# Fitting a helical minibinder to a LysR family regulator

The site on this bacterial LysR family transcriptional regulator poses a problem of mixed chemistry. Leucines and aromatic rings lie beside glutamates, an asparagine and a glutamine, so a binder has to cover greasy surface while accommodating polar groups that give up water reluctantly.

The target sequence, possibly a single domain of the protein: MELRHLKYFVTVAEELSFSRAAVRLDISQPTLSRQIKNLEDELNVVLFLRQSDGLILTEGGKFFLEQSKRYFTSQSCRRANPQGSLH

The starting design, an 88-residue minibinder with two main helices: QKNFLAGMSRKEIKKAIKQLRKAIRNLEKLIDNLERQIEEIKEGEGEDEEEREERRELQIIKNVLDDLLDYFRELIRELEKRLKEKDA

Computed backbone of the complex, before any changes:
Amino acid sequence: MELRHLKYFVTVAEELSFSRAAVRLDISQPTLSRQIKNLEDELNVVLFLRQSDGLILTEGGKFFLEQSKRYFTSQSCRRANPQGSLH
Amino acid sequence: QKNFLAGMSRKEIKKAIKQLRKAIRNLEKLIDNLERQIEEIKEGEGEDEEEREERRELQIIKNVLDDLLDYFRELIRELEKRLKEKDA
Repeated sequence: MELRHLKYFVTVAEELSFSRAAVRLDISQPTLSRQIKNLEDELNVVLFLRQSDGLILTEGGKFFLEQSKRYFTSQSCRRANPQGSLH
Repeated sequence: QKNFLAGMSRKEIKKAIKQLRKAIRNLEKLIDNLERQIEEIKEGEGEDEEEREERRELQIIKNVLDDLLDYFRELIRELEKRLKEKDA
């Protein structure tokens, strides 16, 4: 499991759509779908469910999203944010 | 969060506990493996910038899984409490 897999998960969870998330990530939808499936298998947790009216998060998926966003935002964005150095 | 636990039957509670125990065992193994990978990078003396970044990334993943593990343990405690209430 790598940090990019958390990024993929967060993006799918925000879009609630594999196709929209794939566009945003600039990867193919089959690749993204496979990576999410591999993540779910590795965790032994179902994170998403397909419903008649779209993709939803499970309760485990909601919690995993909250934790991933917390760590991902605080750790990864600091490197890409030059304003954090101010003067 | 706990609202979806309301109205669960005794049988559904037992099934959920069994499933959560399996997920907890799997998370414990993943966390142990991440700890070993982090320690292997620290044991490589003269750690370069790429190795420091890899260790940092592994630690982020481990922290997320630690939090998920704690959440599942809390769910089991809540489910066990509800099961005892139904048995009373």

Every structure and binding outcome here comes from computation, with no experimental measurement behind it. A script picks the replacements, all of them in the binder. Each candidate is built from and compared with the reference, the best design so far.

## The two helices and their contacts

In what direction, if any, would leucine 27 to arginine with glutamate 53 to leucine move binding? Leu27, in the first helix, grazes target Leu43, while Glu53, in the second, has no steady contact. Sharply downward, the prediction says, and no reliable bound arrangement emerges. Leu27 may help hold the helices together, a job ill suited to a charged residue, but either replacement could be responsible.

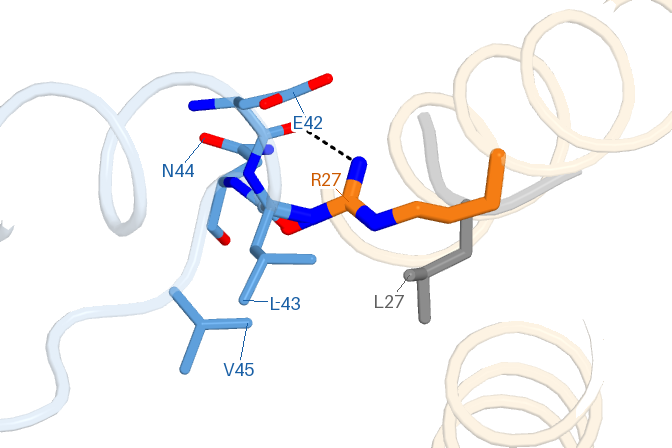
Leucine 27 to arginine near target Leu43 and Asn44, with the old side chain gray, the new one orange and target residues blue. Each close-up shows one of several predicted models, with close polar atoms joined by dashes; the description keeps to bonds found in a majority of the models.

Does the binder hold on as well with glutamate 57 to threonine and isoleucine 60 to histidine? Both original residues rest against target Leu3, and Ile60 also meets target Tyr71. No, its predicted hold is far weaker, and its placement becomes uncertain. Polar histidine is plausibly a poor substitute for isoleucine between two hydrophobic partners, though the threonine may share the blame.

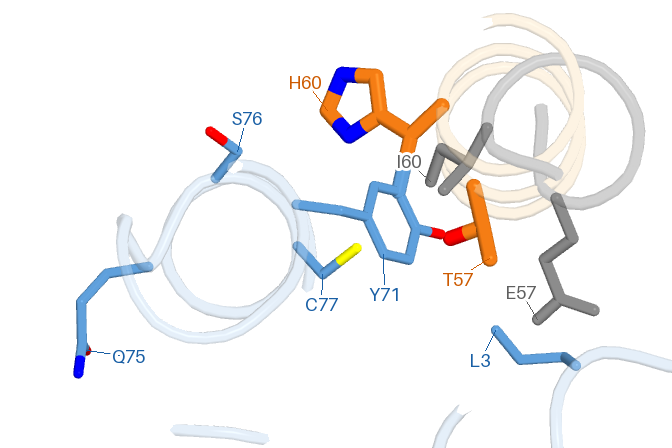
Isoleucine 60 to histidine and glutamate 57 to threonine, near target Leu3 and Tyr71.

## Around target Asn44 and Phe63

What is the effect, of asparagine 26 to valine with tyrosine 71 to tryptophan? Binder Asn26 touches target Asn44 and hydrogen bonds to the backbone of target Glu42, while binder Tyr71 leans on target Phe63. Neutral, as modelled. Valine trades the hydrogen bond for packing against target Leu43 and Asn44, and tryptophan spreads over target Glu59, Gly60 and Phe63. A loss and a gain may be cancelling.

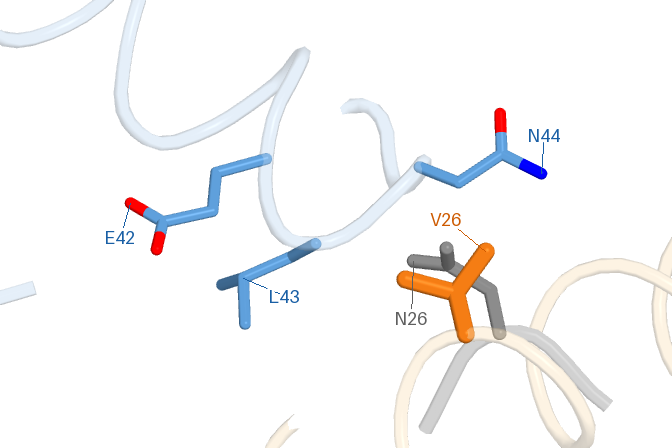
Asparagine 26 to valine, beside target Glu42, Leu43 and Asn44.

Is binding preserved, improved or reduced by asparagine 63 to valine with tyrosine 71 to isoleucine? The outgoing residues touch target Tyr71 and Phe63, respectively. Preserved, by computation. Both contacts survive, and the isoleucine also reaches target Gln67, suggesting that nonpolar side chains without rings can serve here.

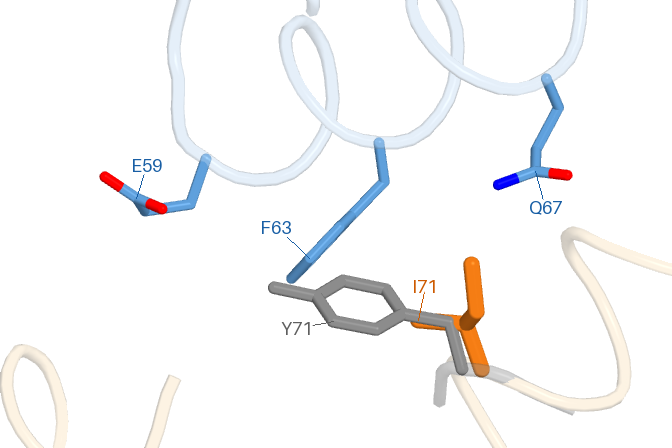
Tyrosine 71 to isoleucine, near target Glu59, Phe63 and Gln67.

Is it true that asparagine 26 to serine with tyrosine 71 to tryptophan leaves binding unaffected? Again the asparagine starts against target Glu42 and Asn44, and the tyrosine against target Phe63. No, predicted binding rises a great deal, and this candidate becomes the reference. Ser26 hydrogen bonds to target Asn44, and Trp71 covers target Glu59, Gly60 and Phe63. Only position 26 differs from the earlier tryptophan candidate, so serine outdoes valine, perhaps because a small hydroxyl suits this polar edge. The tryptophan's own contribution is unknown.

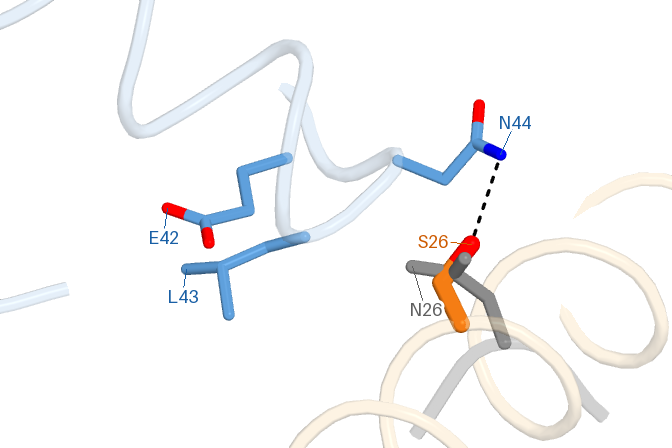
Asparagine 26 to serine, beside target Glu42, Leu43 and Asn44.

Which way does binding move with alanine 23 to histidine and leucine 30 to valine? Binder Ala23 now touches target Asn44, and Leu30 lies against target Glu42. Steeply downward, in the model. The histidine gains a hydrogen bond to the backbone of target Asn44 and touches target Val45, while the valine nearly loses Glu42. The bulky ring may crowd this edge, or the shorter valine may fit poorly.

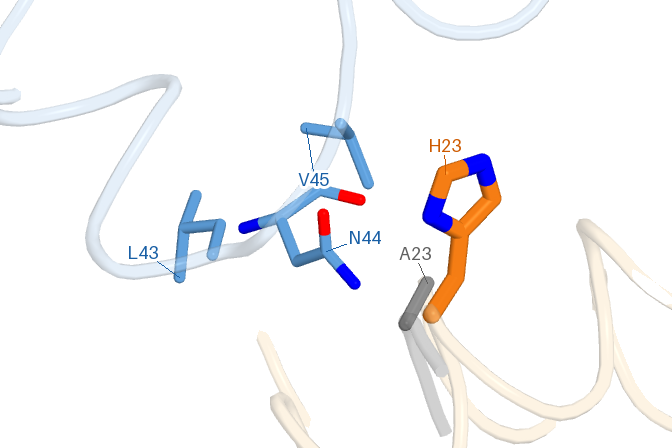
Alanine 23 to histidine, near target Leu43, Asn44 and Val45.

## Along the second helix

Does the binder keep its grip after glutamate 53 to arginine and arginine 56 to glutamate? Glu53 only brushes target Gln75, and Arg56 has no lasting partner. Yes, it is expected to hold about as well. Neither new residue engages the target, and the swap conserves net charge.

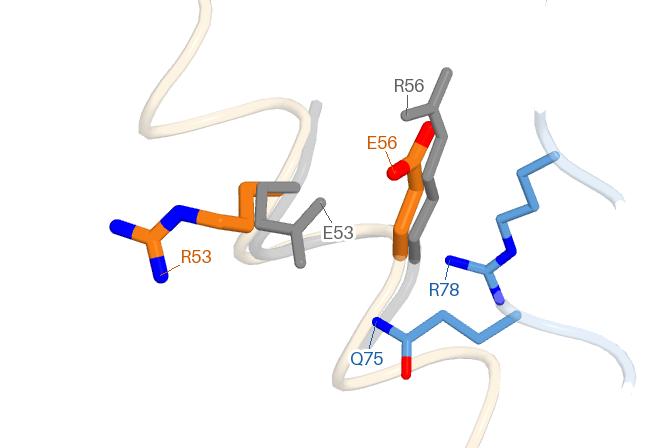
Glutamate 53 to arginine and arginine 56 to glutamate, with target Gln75 and Arg78.

How would one word describe the effect of glutamate 57 to aspartate with aspartate 67 to alanine? Binder Glu57 touches target Leu3, while Asp67 sits against target Phe63 and Gln67 and hydrogen bonds to target Tyr71. Positive, by prediction, and both replacements enter the reference. The hydrogen bond disappears, but both positions keep their packing and binder Ile60 gains contact with target Tyr71. Alanine favors helices and avoids stripping water from a charge beside a phenyl ring, which may explain the gain, though Asp57 could also contribute.

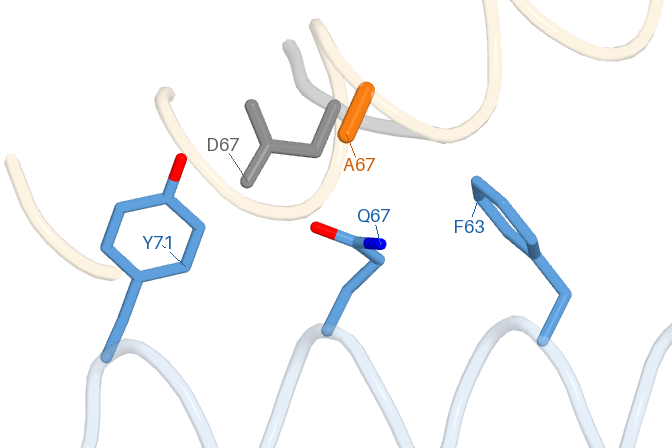
Aspartate 67 to alanine, facing target Phe63, Gln67 and Tyr71.

Do lysine 22 to arginine and valine 64 to leucine preserve, improve or reduce binding? Lys22 skims target Asn44, and binder Val64 nestles among target Phe64, Gln67 and Tyr71. They reduce it, computationally. The arginine remains peripheral, while the leucine reaches target Leu6 but loses target Tyr71. The likelier cause is a space too snug for the larger residue.

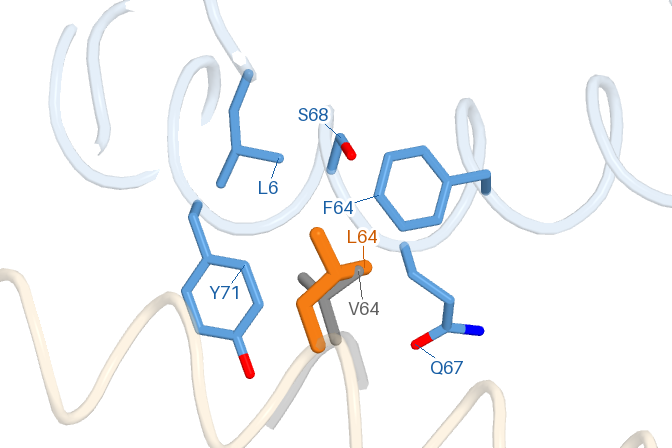
Valine 64 to leucine, among target Leu6, Phe64, Gln67 and Tyr71.

Would binding be untouched by leucine 27 to valine with isoleucine 61 to valine? Leu27 has only faint contact with target Leu43, and Ile61 lies across target Met1, Glu2 and Leu3. No, it is predicted to rise, and this is the new reference. The valines make the same contacts, while binder Ala23 and Ser26 let go of target Asn44. Smaller side chains may let the helices settle better, but the contacts do not explain the gain.

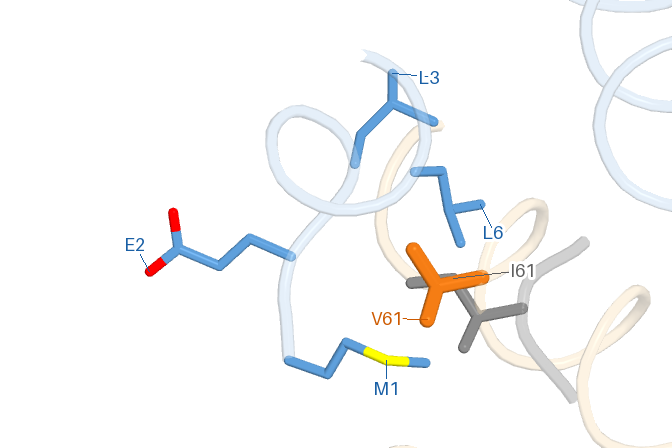
Isoleucine 61 to valine, beside target Met1, Glu2 and Leu3.

## The loops and the phenylalanine patch

Where does binding go with glycine 7 to serine and glycine 44 to methionine? Both glycines sit in binder loops without steady target contact. Downward, according to the model. Neither newcomer touches the target, and Ser26 even regains its hydrogen bond to target Asn44. Lost backbone freedom is a possible cause, since the contacts offer none.

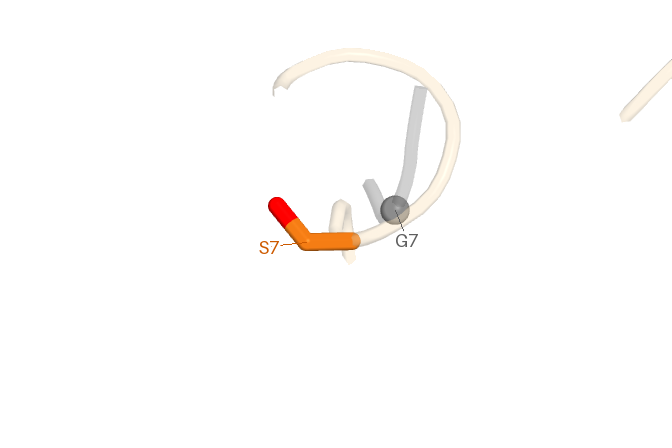
Glycine 7 to serine, with no target residue close enough to draw.

Is the hold as good after glutamate 49 to lysine and phenylalanine 72 to tyrosine? Glu49 is clear of the target, and Phe72 rests on target Val45. No, the computed hold is weaker. The lysine finds no partner and the tyrosine scarcely meets Val45. Its hydroxyl may be unwelcome in nonpolar surroundings, although the charge reversal could also matter.

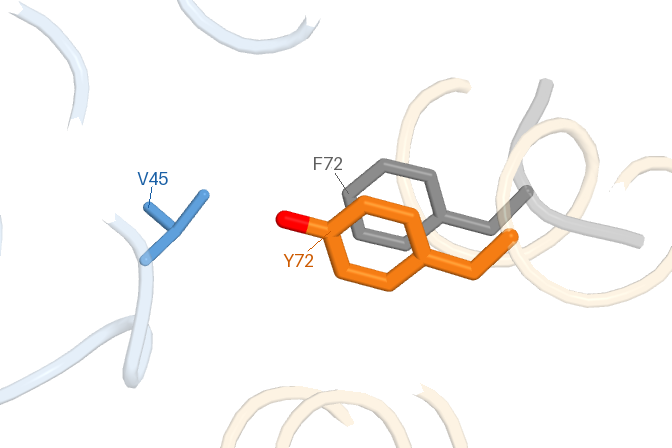
Phenylalanine 72 to tyrosine, near target Val45.

What do alanine 67 to aspartate and leucine 68 to glutamine do for binding? Binder Ala67 touches target Phe63 and Gln67, and Leu68 covers target Phe63 and Phe64. Negative is the prediction. Aspartate restores the hydrogen bond to target Tyr71 and adds a salt bridge with target Arg70, while glutamine stays against both rings. Burying two polar groups on this patch probably costs more than those bonds repay.

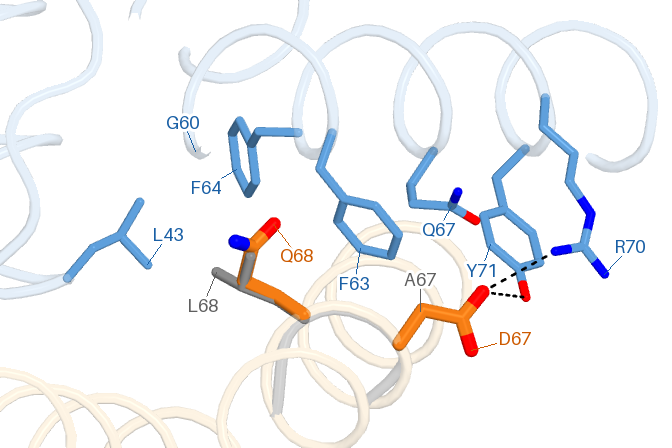
Alanine 67 to aspartate and leucine 68 to glutamine, near target Phe63, Phe64, Arg70 and Tyr71.

Is binding maintained, strengthened or weakened by arginine 55 to leucine with leucine 58 to lysine? Neither original residue has a steady target contact. Maintained, in the calculation. The new residues also stay off the target, which probably explains the tolerance, although binder Val61 loses touch with target Met1.

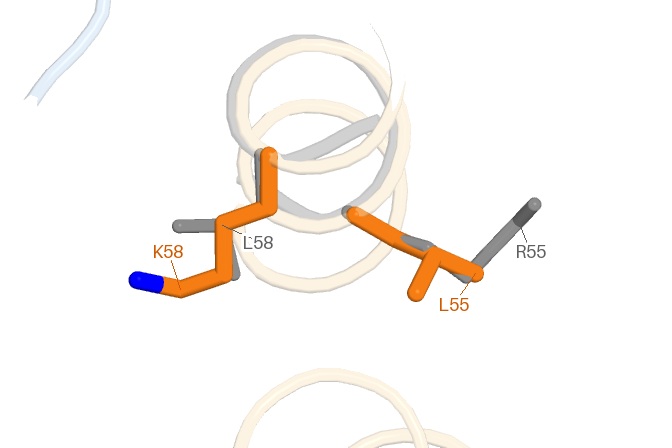
Leucine 58 to lysine and arginine 55 to leucine, with no target residue close enough to draw.

Is it true that glutamate 39 to lysine with phenylalanine 72 to leucine makes no difference? Glu39 has no regular partner on the target, and Phe72 meets target Val45. Yes, predicted binding is essentially unaffected. The lysine stays clear, and the leucine only grazes Val45. Tyrosine loosened that contact too, so the looser packing alone seems unlikely to explain the earlier drop.

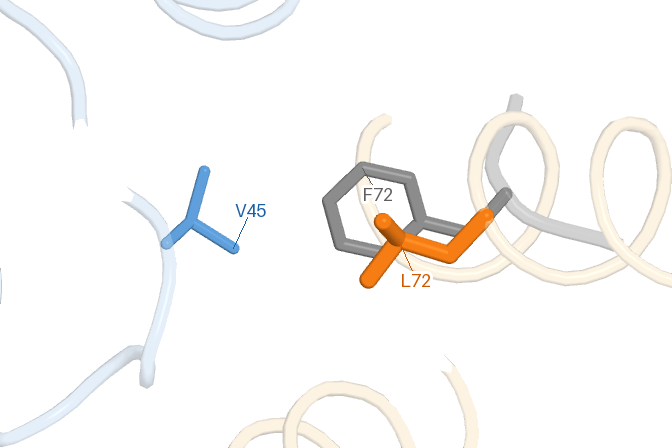
Phenylalanine 72 to leucine, near target Val45.

In which direction would aspartate 48 to serine with leucine 68 to phenylalanine push binding? Asp48 is in a loop off the interface, and Leu68 lies on target Phe63 and Phe64. In neither, as modelled. The serine makes no contact, while the phenylalanine keeps both partners and adds target Leu43, Val45 and Gly60. There seems to be room for a ring, with no evident reward.

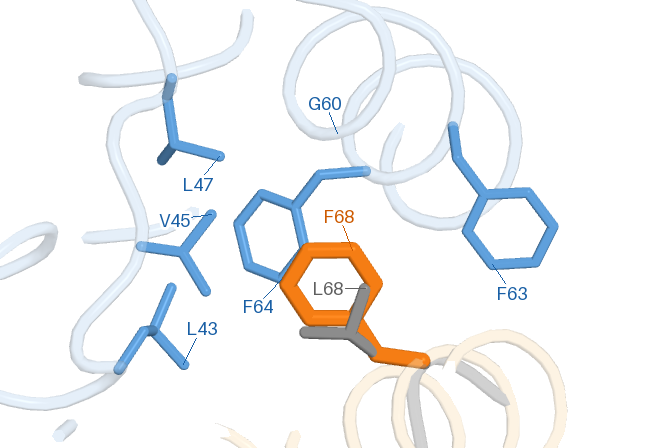
Leucine 68 to phenylalanine, among target Leu43, Val45, Gly60, Phe63 and Phe64.

## The rim and the center

Does the binder hold as firmly with glutamine 19 to threonine and leucine 30 to asparagine? Gln19 has no steady contact, and Leu30 touches target Glu42. Yes, about as firmly, the model suggests. Thr19 stays clear, Asn30 meets target Glu42 and Leu43, and Ser26 recovers its hydrogen bond to target Asn44. This rim position apparently need not be hydrophobic.

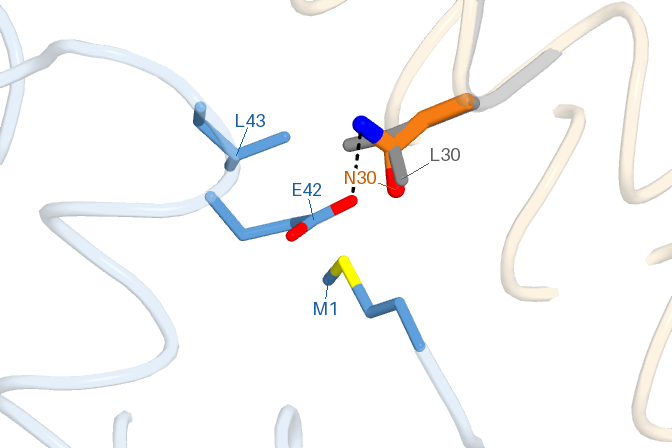
Leucine 30 to asparagine, near target Met1, Glu42 and Leu43.

What verdict sums up valine 64 to isoleucine with leucine 68 to valine? In this reference, binder Val64 touches target Leu6, Phe64, Gln67, Ser68 and Tyr71, and Leu68 covers target Phe63 and Phe64. Negative, and strongly so in the prediction. The isoleucine loses target Leu6 and Ser68, while the shorter Val68 still reaches both rings. Enlarging one residue and shrinking its neighbor probably spoils the fit, even though both stay hydrophobic.

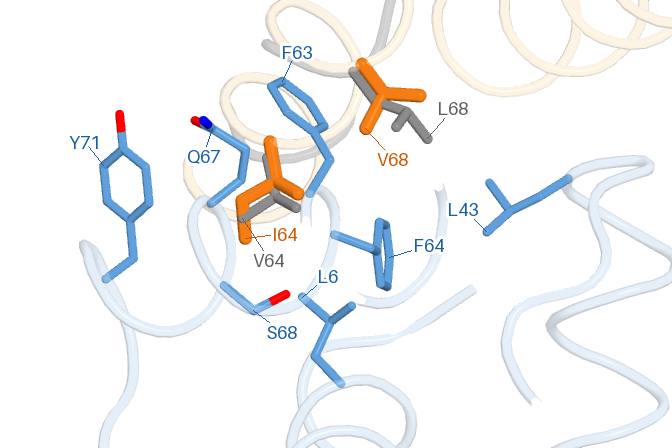
Valine 64 to isoleucine and leucine 68 to valine, facing target Leu6, Phe63, Phe64 and Tyr71.

Is binding preserved, improved or reduced following glycine 44 to methionine with glutamate 80 to lysine? Neither binder position is in steady contact with the target. Preserved, computationally, and both remain out of contact. That points to Ser7 as the trouble in the earlier Met44 candidate, unless Lys80 is compensating here.

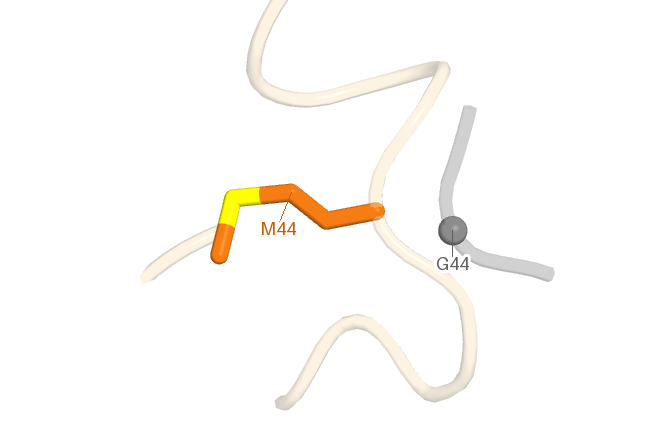
Glycine 44 to methionine, with no target residue close enough to draw.

## What this target wants

The best design carries Ser26, Val27, Asp57, Val61, Ala67 and Trp71. Its predicted binding is far better than the starting design's, and its interface is modelled with confidence.

Its sequence: QKNFLAGMSRKEIKKAIKQLRKAIRSVEKLIDNLERQIEEIKEGEGEDEEEREERRDLQIVKNVLDALLDWFRELIRELEKRLKEKDA

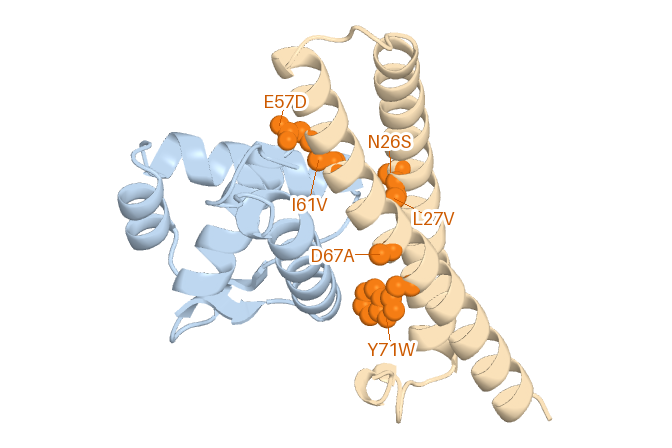
The final complex, with the target pale blue, the binder pale orange and side chains that differ from the start as orange spheres.

The predictions favor a closely fitted, mostly nonpolar face on the binder's second helix. At its center, they favor valine at 64, alanine at 67 and leucine or phenylalanine at 68, against the target's Phe63, Phe64, Gln67 and Tyr71. Toward target Leu3, the preferred combination is Asp57, Ile60 and Val61. At the other end, Trp71 covers target Glu59, Gly60 and Phe63, and position 72, near target Val45, accepts phenylalanine or leucine. On the first helix, they favor serine over valine at 26 and a small hydrophobe at 27, while position 30 tolerates asparagine.

Because replacements come in pairs, the warnings are tentative. The predictions disfavor enlarging binder Val64, placing polar groups on the target's phenylalanine patch, and introducing arginine at 27, histidine at 23 or 60, tyrosine at 72 or serine at 7. Across these candidates, matching size and polarity to the surface appears to count for more than adding hydrogen bonds.